The target is a Cupin 2 conserved barrel domain-containing protein from leotiomyceta.

Target sequence: MPSDCSSDLRKPSDDCAQNGGAAQPALSGKHEVQERRLWTAAAIGHQLPNDLPTVSMVMTGHDEAGLSHVLTTEPPMTAWHDSVDNGQMAFYSLYHTVGSPANTEQDYNLHARLMHDSPSGPPLVVTDGTVARMVDFAPGYTTVLHRSLSIDYGVVIEGSVDLVLDSGEVRNIERGGTIVQRGTMHAWRNPHPTNWARVFFVLVSALPRQYGGGHLEEDLGGL

Starting minibinder sequence: SEKGKKRYFVFVFVLDEDGNVLFIIPFELKTEEEMYELREKLESLNDEEVDEVVDLLEEMRHRPAEEILEELRKLLEEIERRR

Co-folded model of the target and the binder:
Amino acid sequence: MPSDCSSDLRKPSDDCAQNGGAAQPALSGKHEVQERRLWTAAAIGHQLPNDLPTVSMVMTGHDEAGLSHVLTTEPPMTAWHDSVDNGQMAFYSLYHTVGSPANTEQDYNLHARLMHDSPSGPPLVVTDGTVARMVDFAPGYTTVLHRSLSIDYGVVIEGSVDLVLDSGEVRNIERGGTIVQRGTMHAWRNPHPTNWARVFFVLVSALPRQYGGGHLEEDLGGL
Amino acid sequence: SEKGKKRYFVFVFVLDEDGNVLFIIPFELKTEEEMYELREKLESLNDEEVDEVVDLLEEMRHRPAEEILEELRKLLEEIERRR
């Protein structure tokens, strides 16, 4: 970490935000050492006993002539957090970006490096970036209360979920219902006794909210 | 109550000389130890060894991942014997 990188502060400098930590920053060009032609990411997933449709993803890119094409319809990358009650919740990691605006010449390499550096699964929120994922919730399961430093966009894909806030307020959100969370402490509950629920999320990194002379901090509740 | 079974993956990304991803192969391993072992072997390759692995993966990219993994393991064993 360069000394001018204020990673400990809420007001990061753009010149402190290194994309992917090992990606070619603004200093690099084609004269650098060629990137390895082979990168890896390790992931630990959980095979869930549910009958929801297989999560799939189509990812596009460009060929050597610059034409748009499908890079892959690869199987979903699955990450499962060991601190979650076994078999009660699954995260399907779809994509990660670092930096704003995203650099579409480097974003996939940054995504791959993030997966490479996160053997227990990628973080819930990427600082100065975005995360897209699908989450399955077992019947009757309620997550711990948690707060991420993010704006969370969501839509219910299958079933329904309750959004449970630390105020005690609860909202049931049906399939197709949408969510915008703004750094709020919350839990997700699948109230259905037998059916799994699925929600698609995009989390955009956000500054902590000021409160009481300090900030409302990240609290992942062991997620 | 039946607990979910953990699954262990190494995703291998093959890039072109400009750093663009050409394709991705997901390898499922039986244990966490096998997962880290495969990743460590792949990360330890020098540039020439990476080229050998990339050639294999490009040739086999349309085959089932289990067949690719079997051949990849054979190649990695050969590479280690040469060191």
């Amino acid at each position: 970490m360069p000394s001018d990188c204020s990673s400990d502060l809420r007001k990061p400098s753009d010149d402190c935000a290194q994309n992917g930590g090992a990606a070619q920053p603004a200093l690099s060009g084609k004269h650098e050492v060629q990137e390895r032609r082979l990168w890896t990411a390790a992931a630990i997933g959980h095979q869930l006993p549910n009958d929801l449709p297989t999560v799939s993803m189509v990812m596009t890119g460009h060929d050597e002539a610059g034409l748009s094409h499908v890079l892959t319809t690869e199987p979903p990358m699955t990450a499962w957090h060991d601190s979650v009650d076994n078999g009660q919740m699954a995260f399907y990691s779809l994509y990660h970006t670092v930096g704003s605006p995203a650099n579409t010449e480097q974003d996939y390499n940054l995504h791959a490096r993030l997966m490479h550096d996160s053997p227990s699964g990628p973080p819930l929120v990427v600082t100065d970036g975005t995360v897209a994922r699908m989450v399955d919730f077992a019947p009757g399961y309620t997550t711990v209360l948690h707060r991420s430093l993010s704006i969370d966009y969501g839509v219910v894909i299958e079933g329904s979920v309750d959004l449970v806030l630390d105020s005690g307020e609860v909202r049931n959100i049906e399939r197709g219902g949408t969510i915008v969370q703004r750094g709020t402490m919350h839990a997700w509950r699948n109230p259905h006794p037998t059916n799994w629920a699925r929600v698609f999320f995009v989390l955009v990194s956000a500054l902590p909210r000021q409160y009481g002379g300090g900030h409302l901090e990240e609290d992942l509740g062991g997620l | 109550s039946e607990k979910g079974k953990k699954r262990y993956f190494v995703f291998v990304f093959v890039l072109d000389e400009d750093g663009n991803v050409l394709f991705i192969i997901p390898f499922e391993l039986k244990t966490e130890e096998e997962m880290y072992e495969l990743r460590e072997k792949l990360e330890s390759l020098n540039d020439e060894e990476v080229d050998e692995v990339v050639d294999l993966l490009e040739e086999m990219r349309h085959r089932p991942a289990e067949e690719i993994l079997e051949e990849l393991r054979k190649l990695l064993e050969e590479i280690e014997r040469r060191r």

All structures and binding changes described here are computational predictions, not experimental observations.

## Step 1: Positions 8 and 39

Changing binder Tyr8 to Arg and Arg39 to Thr leaves predicted binding about the same. Tyr8, on the first strand, rests against target Ile44, while Arg39, on the first helix, hydrogen-bonds to target Thr40 and His116. Both replacements only graze the target, so those contacts appear dispensable here. The starting design remains the running best.

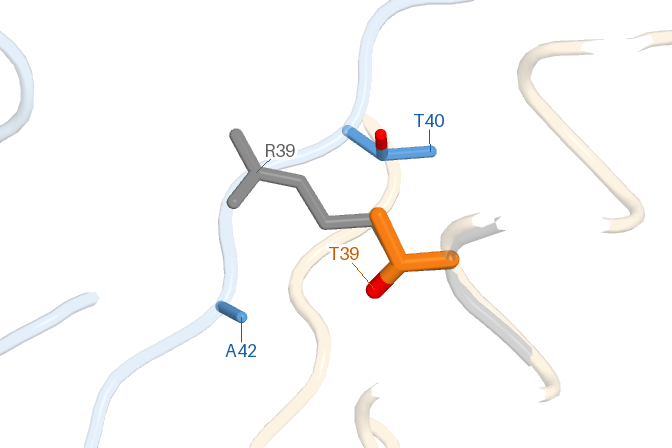
Arg39 to Thr near target Thr40 and Ala42, with the old binder superimposed on the new pose (old side chain gray, new orange, target blue). The close-ups each come from a single predicted structure, whose polar contacts are dashed; the discussion ignores those that don't recur across predictions.

## Step 2: Positions 3, 9 and 51

With Lys3 to Arg, Phe9 to Tyr and Asp51 to Ile, computed binding is essentially unchanged. As the pose shifts, binder residue 3 trades target Asn86 for Pro49, and residue 51 still has no steady partner. Tyr9 keeps the backbone hydrogen bond to target Ala43, which needs no particular side chain. The edits are dropped.

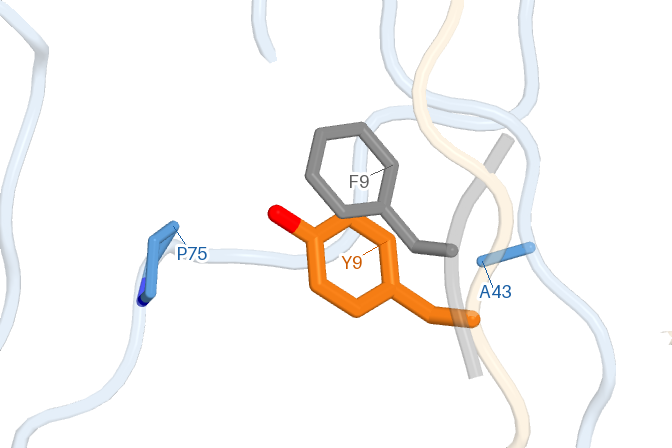
Phe9 to Tyr beside target Ala43 and Pro75.

## Step 3: Positions 11, 29 and 54

The calculation neither favors nor disfavors Phe11 to Tyr, Leu29 to Phe and Val54 to Ile. Tyr11 exchanges packing against target Ala43 for Pro76 and hydrogen-bonds to the target's Met77 backbone. Ile54, on the second helix, extends to target Arg36, while residue 29 makes no lasting contact. Losses elsewhere in the shifted pose may offset these gains, and nothing is retained.

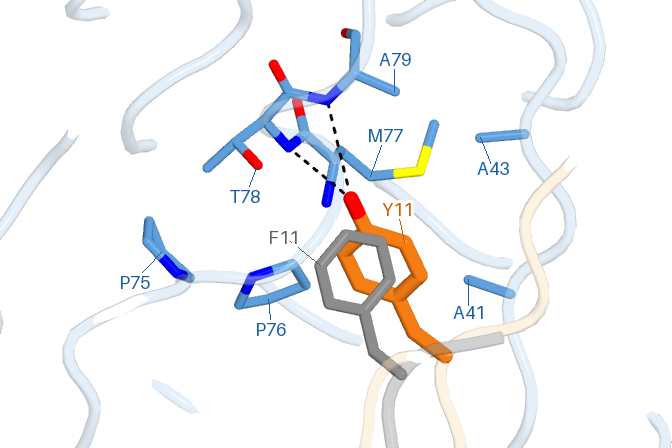
Phe11 to Tyr near target Ala41, Ala43, Pro76 and Met77.

## Step 4: Positions 11, 26 and 42

Combining Phe11 to Tyr, Pro26 to Val and Leu42 to Glu gives a similar predicted affinity. Tyr11 again meets target Pro76, and Val26 remains peripheral. Glu42 adds a salt bridge to target Arg36 and a hydrogen bond to target Thr40, but binder Arg39 and Glu43 lose their bonds to that threonine. Polar contacts seem merely redistributed, and the running best stands.

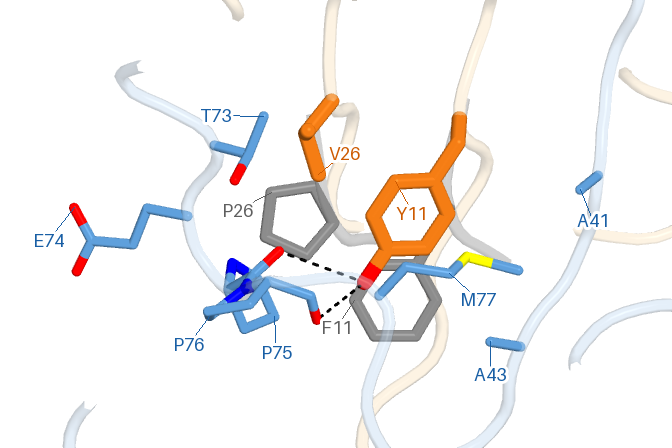
Phe11 to Tyr and Pro26 to Val near target Ala41, Ala43 and Glu74 through Met77.

## Step 5: Positions 5, 6 and 12

Lys5 to Leu, Lys6 to Trp and Val12 to Ile produce no appreciable change in computed binding. Leu5 adds side-chain contact with target Gln47, Trp6 spreads from target Ile44 across Gly45 and His46, and Ile12 still meets target Leu38. Extra hydrophobic surface here brings no evident benefit and is not carried forward.

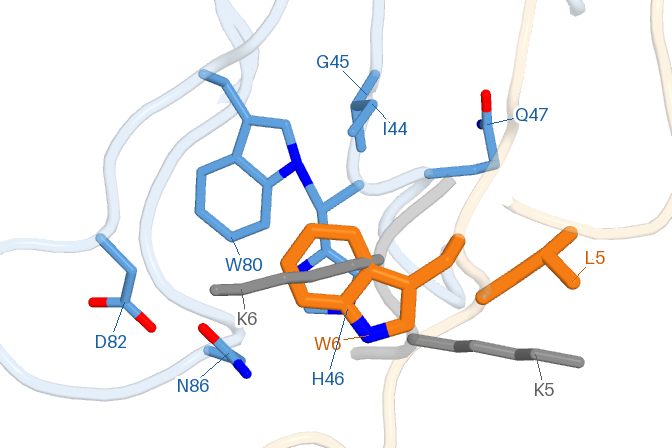
Lys5 to Leu and Lys6 to Trp along target Ile44 through Gln47.

## Step 6: Positions 15 and 42

Leu15 to Tyr with Leu42 to Asp is strongly disfavored by the calculation and is discarded. No reliable complex emerges, so any explanation is tentative. Leu15 lies against target Arg37 and Trp39, where a ring might crowd the strand pairing, and a short, charged aspartate may poorly replace Leu42 against target Thr40.

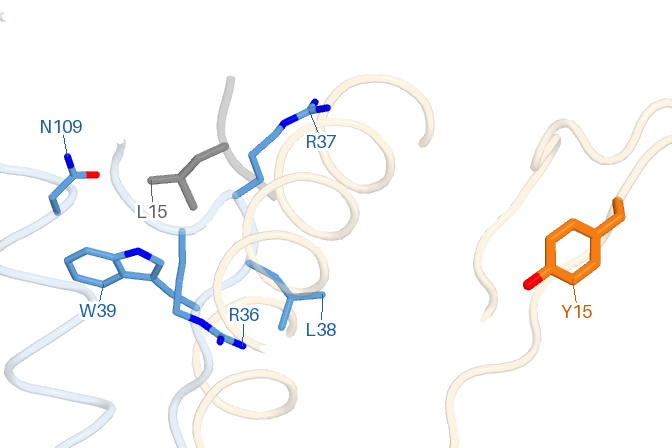
Leu15 to Tyr, overlaid on the earlier pose near target Arg37 and Trp39.

## Step 7: Positions 39, 42 and 43

After Arg39 to Val, Leu42 to Asp and Glu43 to Gln, predicted binding is far weaker, and the variant is rejected. Its placement is uncertain, but all three original helix residues contact target Thr40. Asp42 is shared with step 6 and is therefore suspect, though never isolated. Charge alone seems an unlikely cause, since Glu42 is tolerated.

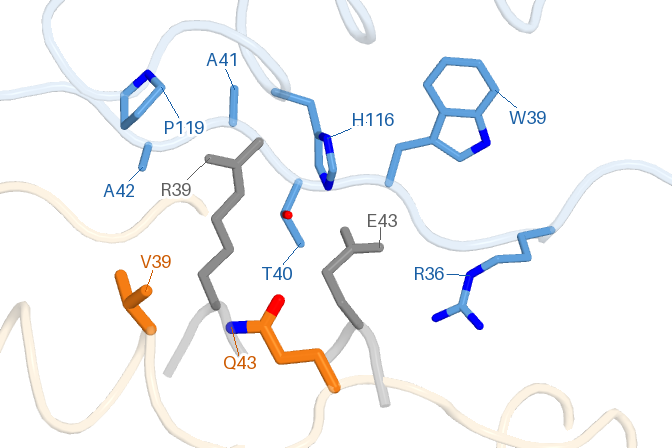
Arg39 to Val and Glu43 to Gln, overlaid on the earlier pose near target Thr40 and His116.

## Step 8: Positions 11, 26 and 46

With Phe11 to Ile, Pro26 to Tyr and Asn46 to Ser, predicted affinity is higher. Ile11 preserves the backbone bond to target Ala41 but leaves target Ala43 and Met77 for His116. Tyr26, on the second strand, brushes target Thr72 and Met77, while loop residue 46 has no steady contact. Isoleucine's β-branched shape suits a strand, but the contacts do not clearly explain the gain. All three edits enter the running best.

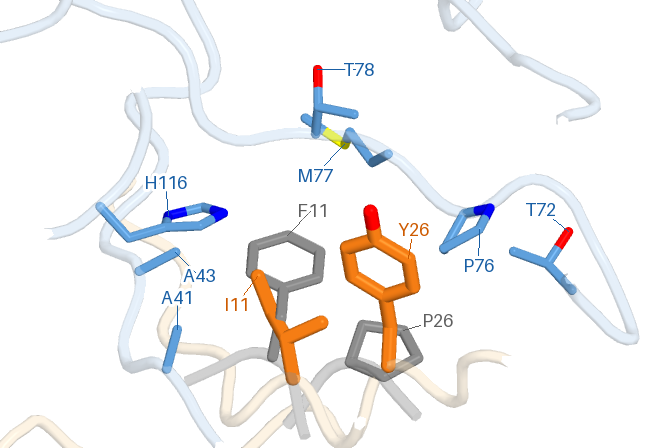
Phe11 to Ile and Pro26 to Tyr near target Ala41, Thr72, Met77 and His116.

## Step 9: Positions 15, 22 and 65

Computed binding goes up with Leu15 to Ile, Leu22 to Asp and Ala65 to Thr. Ile15 keeps the backbone pairing with target Arg37 and restores contact with target Trp39, lost in step 8. Asp22, like Leu22, makes only glancing contact, and residue 65 makes no steady one. The shifted pose also brings binder Phe13 against target Met115. Better hydrophobic seating of the strand may contribute, and the edits are kept together.

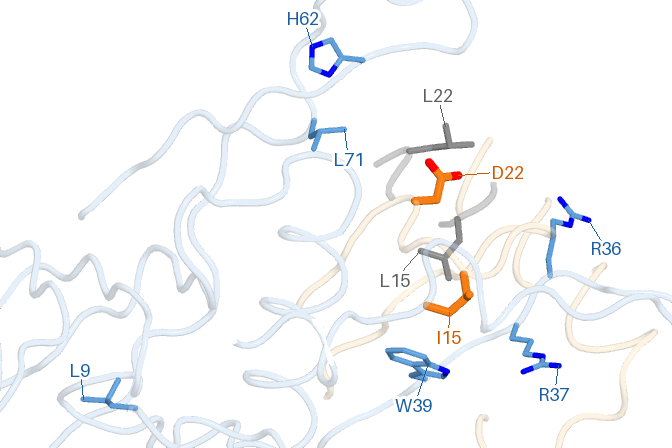
Leu15 to Ile and Leu22 to Asp near target Arg37, Trp39 and Leu71.

## Step 10: Positions 14 and 43

The variant carrying Val14 to Asp and Glu43 to His is expected to be a much weaker binder. Asp14 gains a salt bridge to target Arg37, but His43 forfeits the hydrogen bond to target Thr40, and binder Phe13 leaves target Met115 and His116. Aspartate is a poor strand former and may unsettle its neighbors. The running best is unchanged.

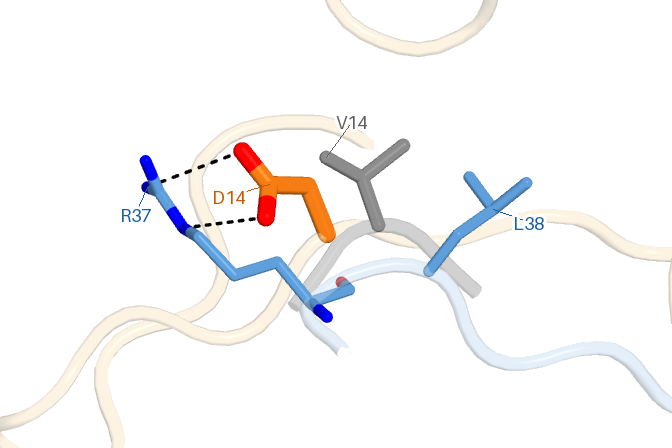
Val14 to Asp beside target Arg37 and Leu38.

## Step 11: Positions 21 and 24

Val21 to Gly together with Ile24 to Thr is favored by the calculation. Gly21 gives up the valine's contacts with target Tyr108, Asn109 and Ala112. Where Ile24 simply leaned on Tyr108, Thr24 hydrogen-bonds to it and pairs with the backbone of target Leu71. Binder Phe13 also reaches Tyr108. A smaller, flexible loop residue may let the second strand settle into this arrangement. This design becomes the running best.

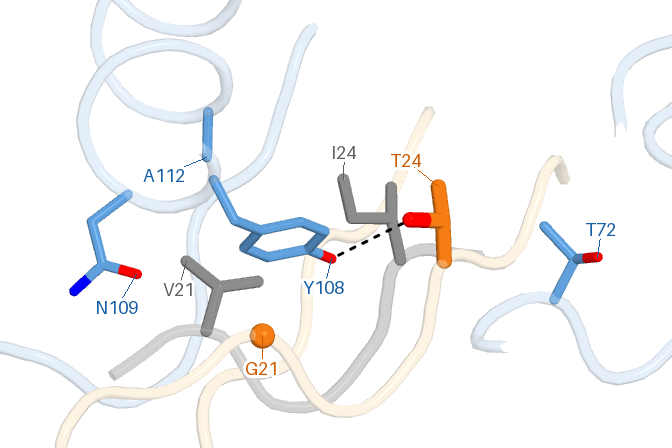
Val21 to Gly and Ile24 to Thr near target Thr72, Tyr108, Asn109 and Ala112.

## Step 12: Positions 7 and 54

Predicted affinity is much lower with Arg7 to Phe and Val54 to Ile, so neither is kept. Phe7 retains its backbone bond to target Gly45, and Ile54 broadens its contact from target Arg37 to Arg36 and Leu38. However, the pose moves and binder Phe13 loses target Tyr108 and Met115. That displacement may be the cost, although Ile54 is tolerated in step 3.

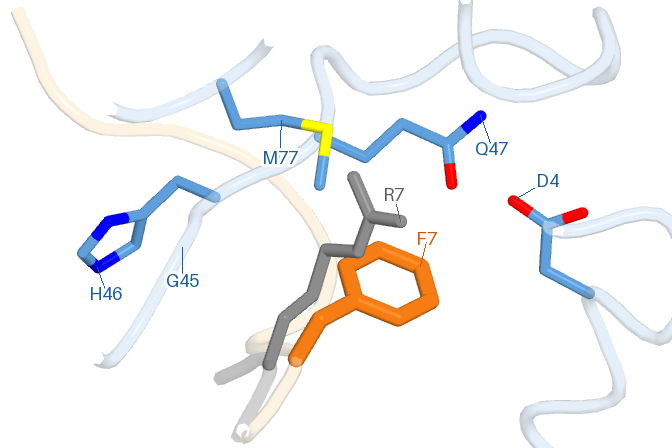
Arg7 to Phe near target Gly45 and Gln47, with the old binder superimposed on the new pose.

## Step 13: Positions 1, 23 and 26

Ser1 to Tyr, Phe23 to Trp and Tyr26 to Ile send computed binding sharply down. In the running best, Ser1 touches target Pro49, Phe23 engages target Leu71 and Tyr108, and Tyr26 covers target Pro76 and Met77. None of the replacements holds a steady contact, suggesting that the second strand has disengaged. The edits are discarded.

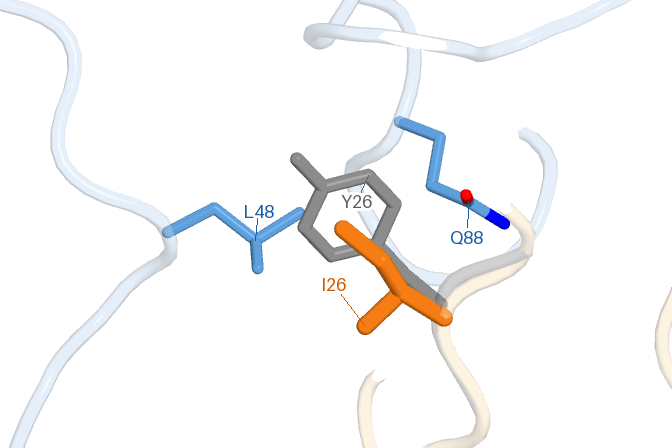
Tyr26 to Ile with target Leu48 and Gln88, the old binder superimposed on the new pose.

## Step 14: Positions 9 and 35

For Phe9 to Tyr with Met35 to Leu, predicted binding is about level. Tyr9 loses packing against target Met77 and Thr78 but keeps its backbone bond to target Ala43. Leu35 covers target Ala42 and Ile44 as methionine does, suggesting that either nonpolar chain serves. The running best stays.

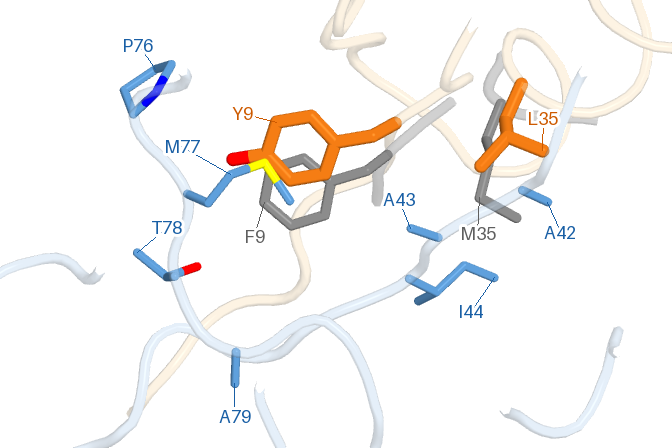
Phe9 to Tyr and Met35 to Leu near target Ala42, Ile44, Met77 and Thr78.

## Step 15: Positions 13, 15 and 24

The calculation heavily disfavors Phe13 to Ala, Ile15 to Trp and Thr24 to Ile, and they are dropped. The complex cannot be modelled with confidence. Alanine removes the ring that lies among target Trp39, Tyr108, His111, Ala112 and Met115, tryptophan may overfill the neighboring site, and isoleucine lacks threonine's hydroxyl. Any of these could contribute.

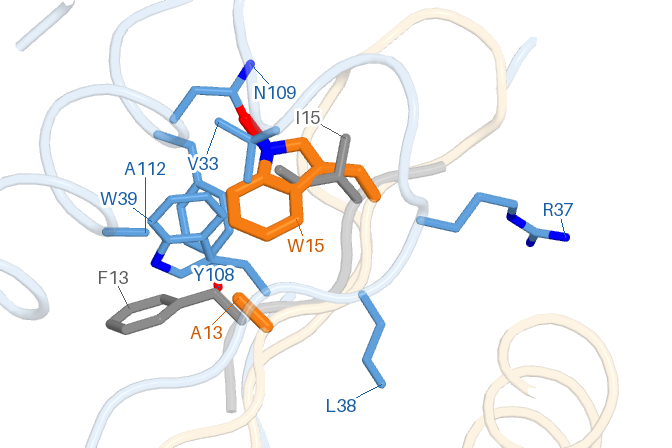
Phe13 to Ala and Ile15 to Trp near target Trp39, Tyr108 and Ala112.

## Step 16: Positions 11, 21 and 39

With Ile11 to Tyr, Gly21 to Val and Arg39 to Asn, the design is expected to bind far more weakly and is set aside. Tyr11 packs against target Ala43 instead of Ala41, and Asn39 keeps a bond to target Thr40 but loses His116. Val21 returns to target Asn109 and Ala112, while binder Phe13 and Ile15 lose Tyr108. The valine may hold the first strand away from that helix.

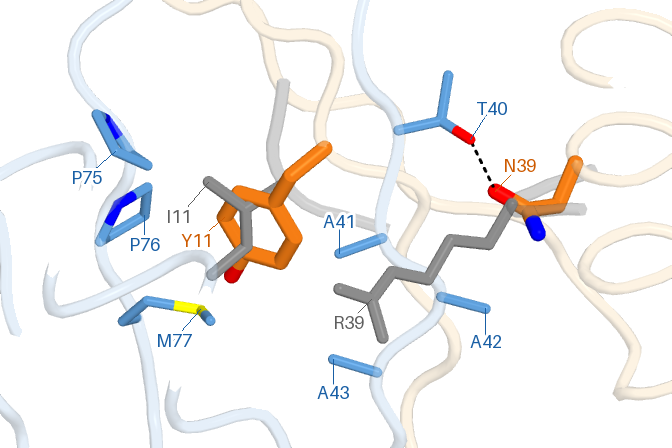
Ile11 to Tyr and Arg39 to Asn along target Thr40 through Ala43.

## Step 17: Positions 5, 16 and 51

Lys5 to His, Asp16 to Glu and Asp51 to Glu make predicted binding much weaker and are not retained. No dependable pose results. Lys5 bonds to target Gln47 through its backbone, Asp16 skims target Arg37, and Asp51 forms a salt bridge with that arginine. These contacts do not explain so large a loss from modest edits.

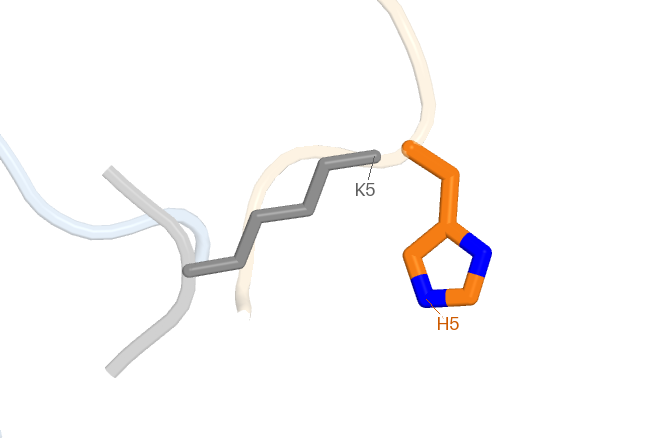
Lys5 to His, overlaid on the earlier pose, with no target residue close enough to be drawn.

## Step 18: Positions 11, 15 and 24

Computed binding falls steeply with Ile11 to Phe, Ile15 to Leu and Thr24 to Ile, and the running best stands. The binder has no trustworthy placement. Its Ile11 contacts target Ala41, while Ile15 and Thr24 both engage target Tyr108. All three replacements occur in the starting design, so their apparent cost probably depends on the other edits now present.

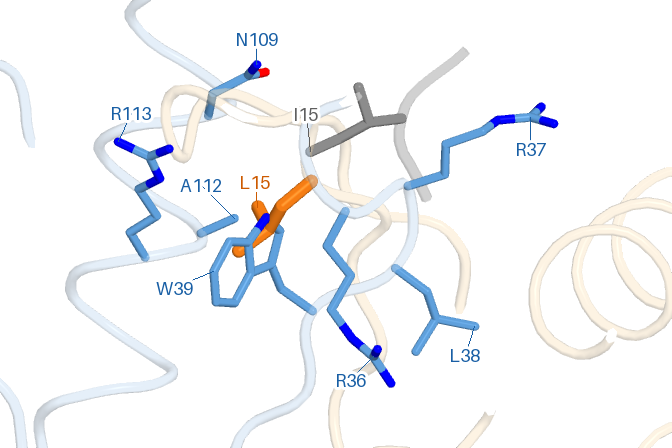
Ile15 to Leu, overlaid on the earlier pose near target Arg37, Trp39 and Asn109.

## The resulting design

The overall best is the step 11 design, which also carries the edits of steps 8 and 9. Its modelled interface is confident, and its predicted affinity is far higher than that of the starting design.

Final sequence: SEKGKKRYFVIVFVIDEDGNGDFTIYFELKTEEEMYELREKLESLSDEEVDEVVDLLEEMRHRPTEEILEELRKLLEEIERRR

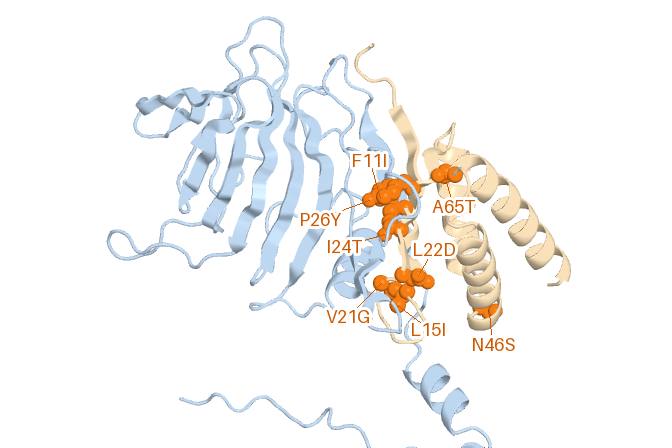
The final complex, with the target pale blue, the binder pale orange and side chains differing from the start as orange spheres.

The predictions favor a binder whose residues 5 to 15 pair backbone to backbone with target Gln47 through Arg37. They favor β-branched Ile11 and Ile15 flanking aromatic Phe13, which fills the site between target Trp39 and the helix bearing Tyr108. Alongside, the preferred combination is a small Gly21, a hydroxyl-bearing Thr24 for target Tyr108, and aromatic Phe23 and Tyr26 against target Leu71, Pro76 and Met77. The binder's helices supply a nonpolar residue 35 for target Ile44, polar residues 39 and 43 for target Thr40, and acidic residues 51 and 58 for target Arg37.

Because the edits come in groups, these preferences describe combinations. The calculations disfavor variants with large rings at binder position 15, aspartate at 14 or 42, or alanine at 13. Added salt bridges and bulk bring no predicted benefit when they come with Phe13 pulling away from the target helix.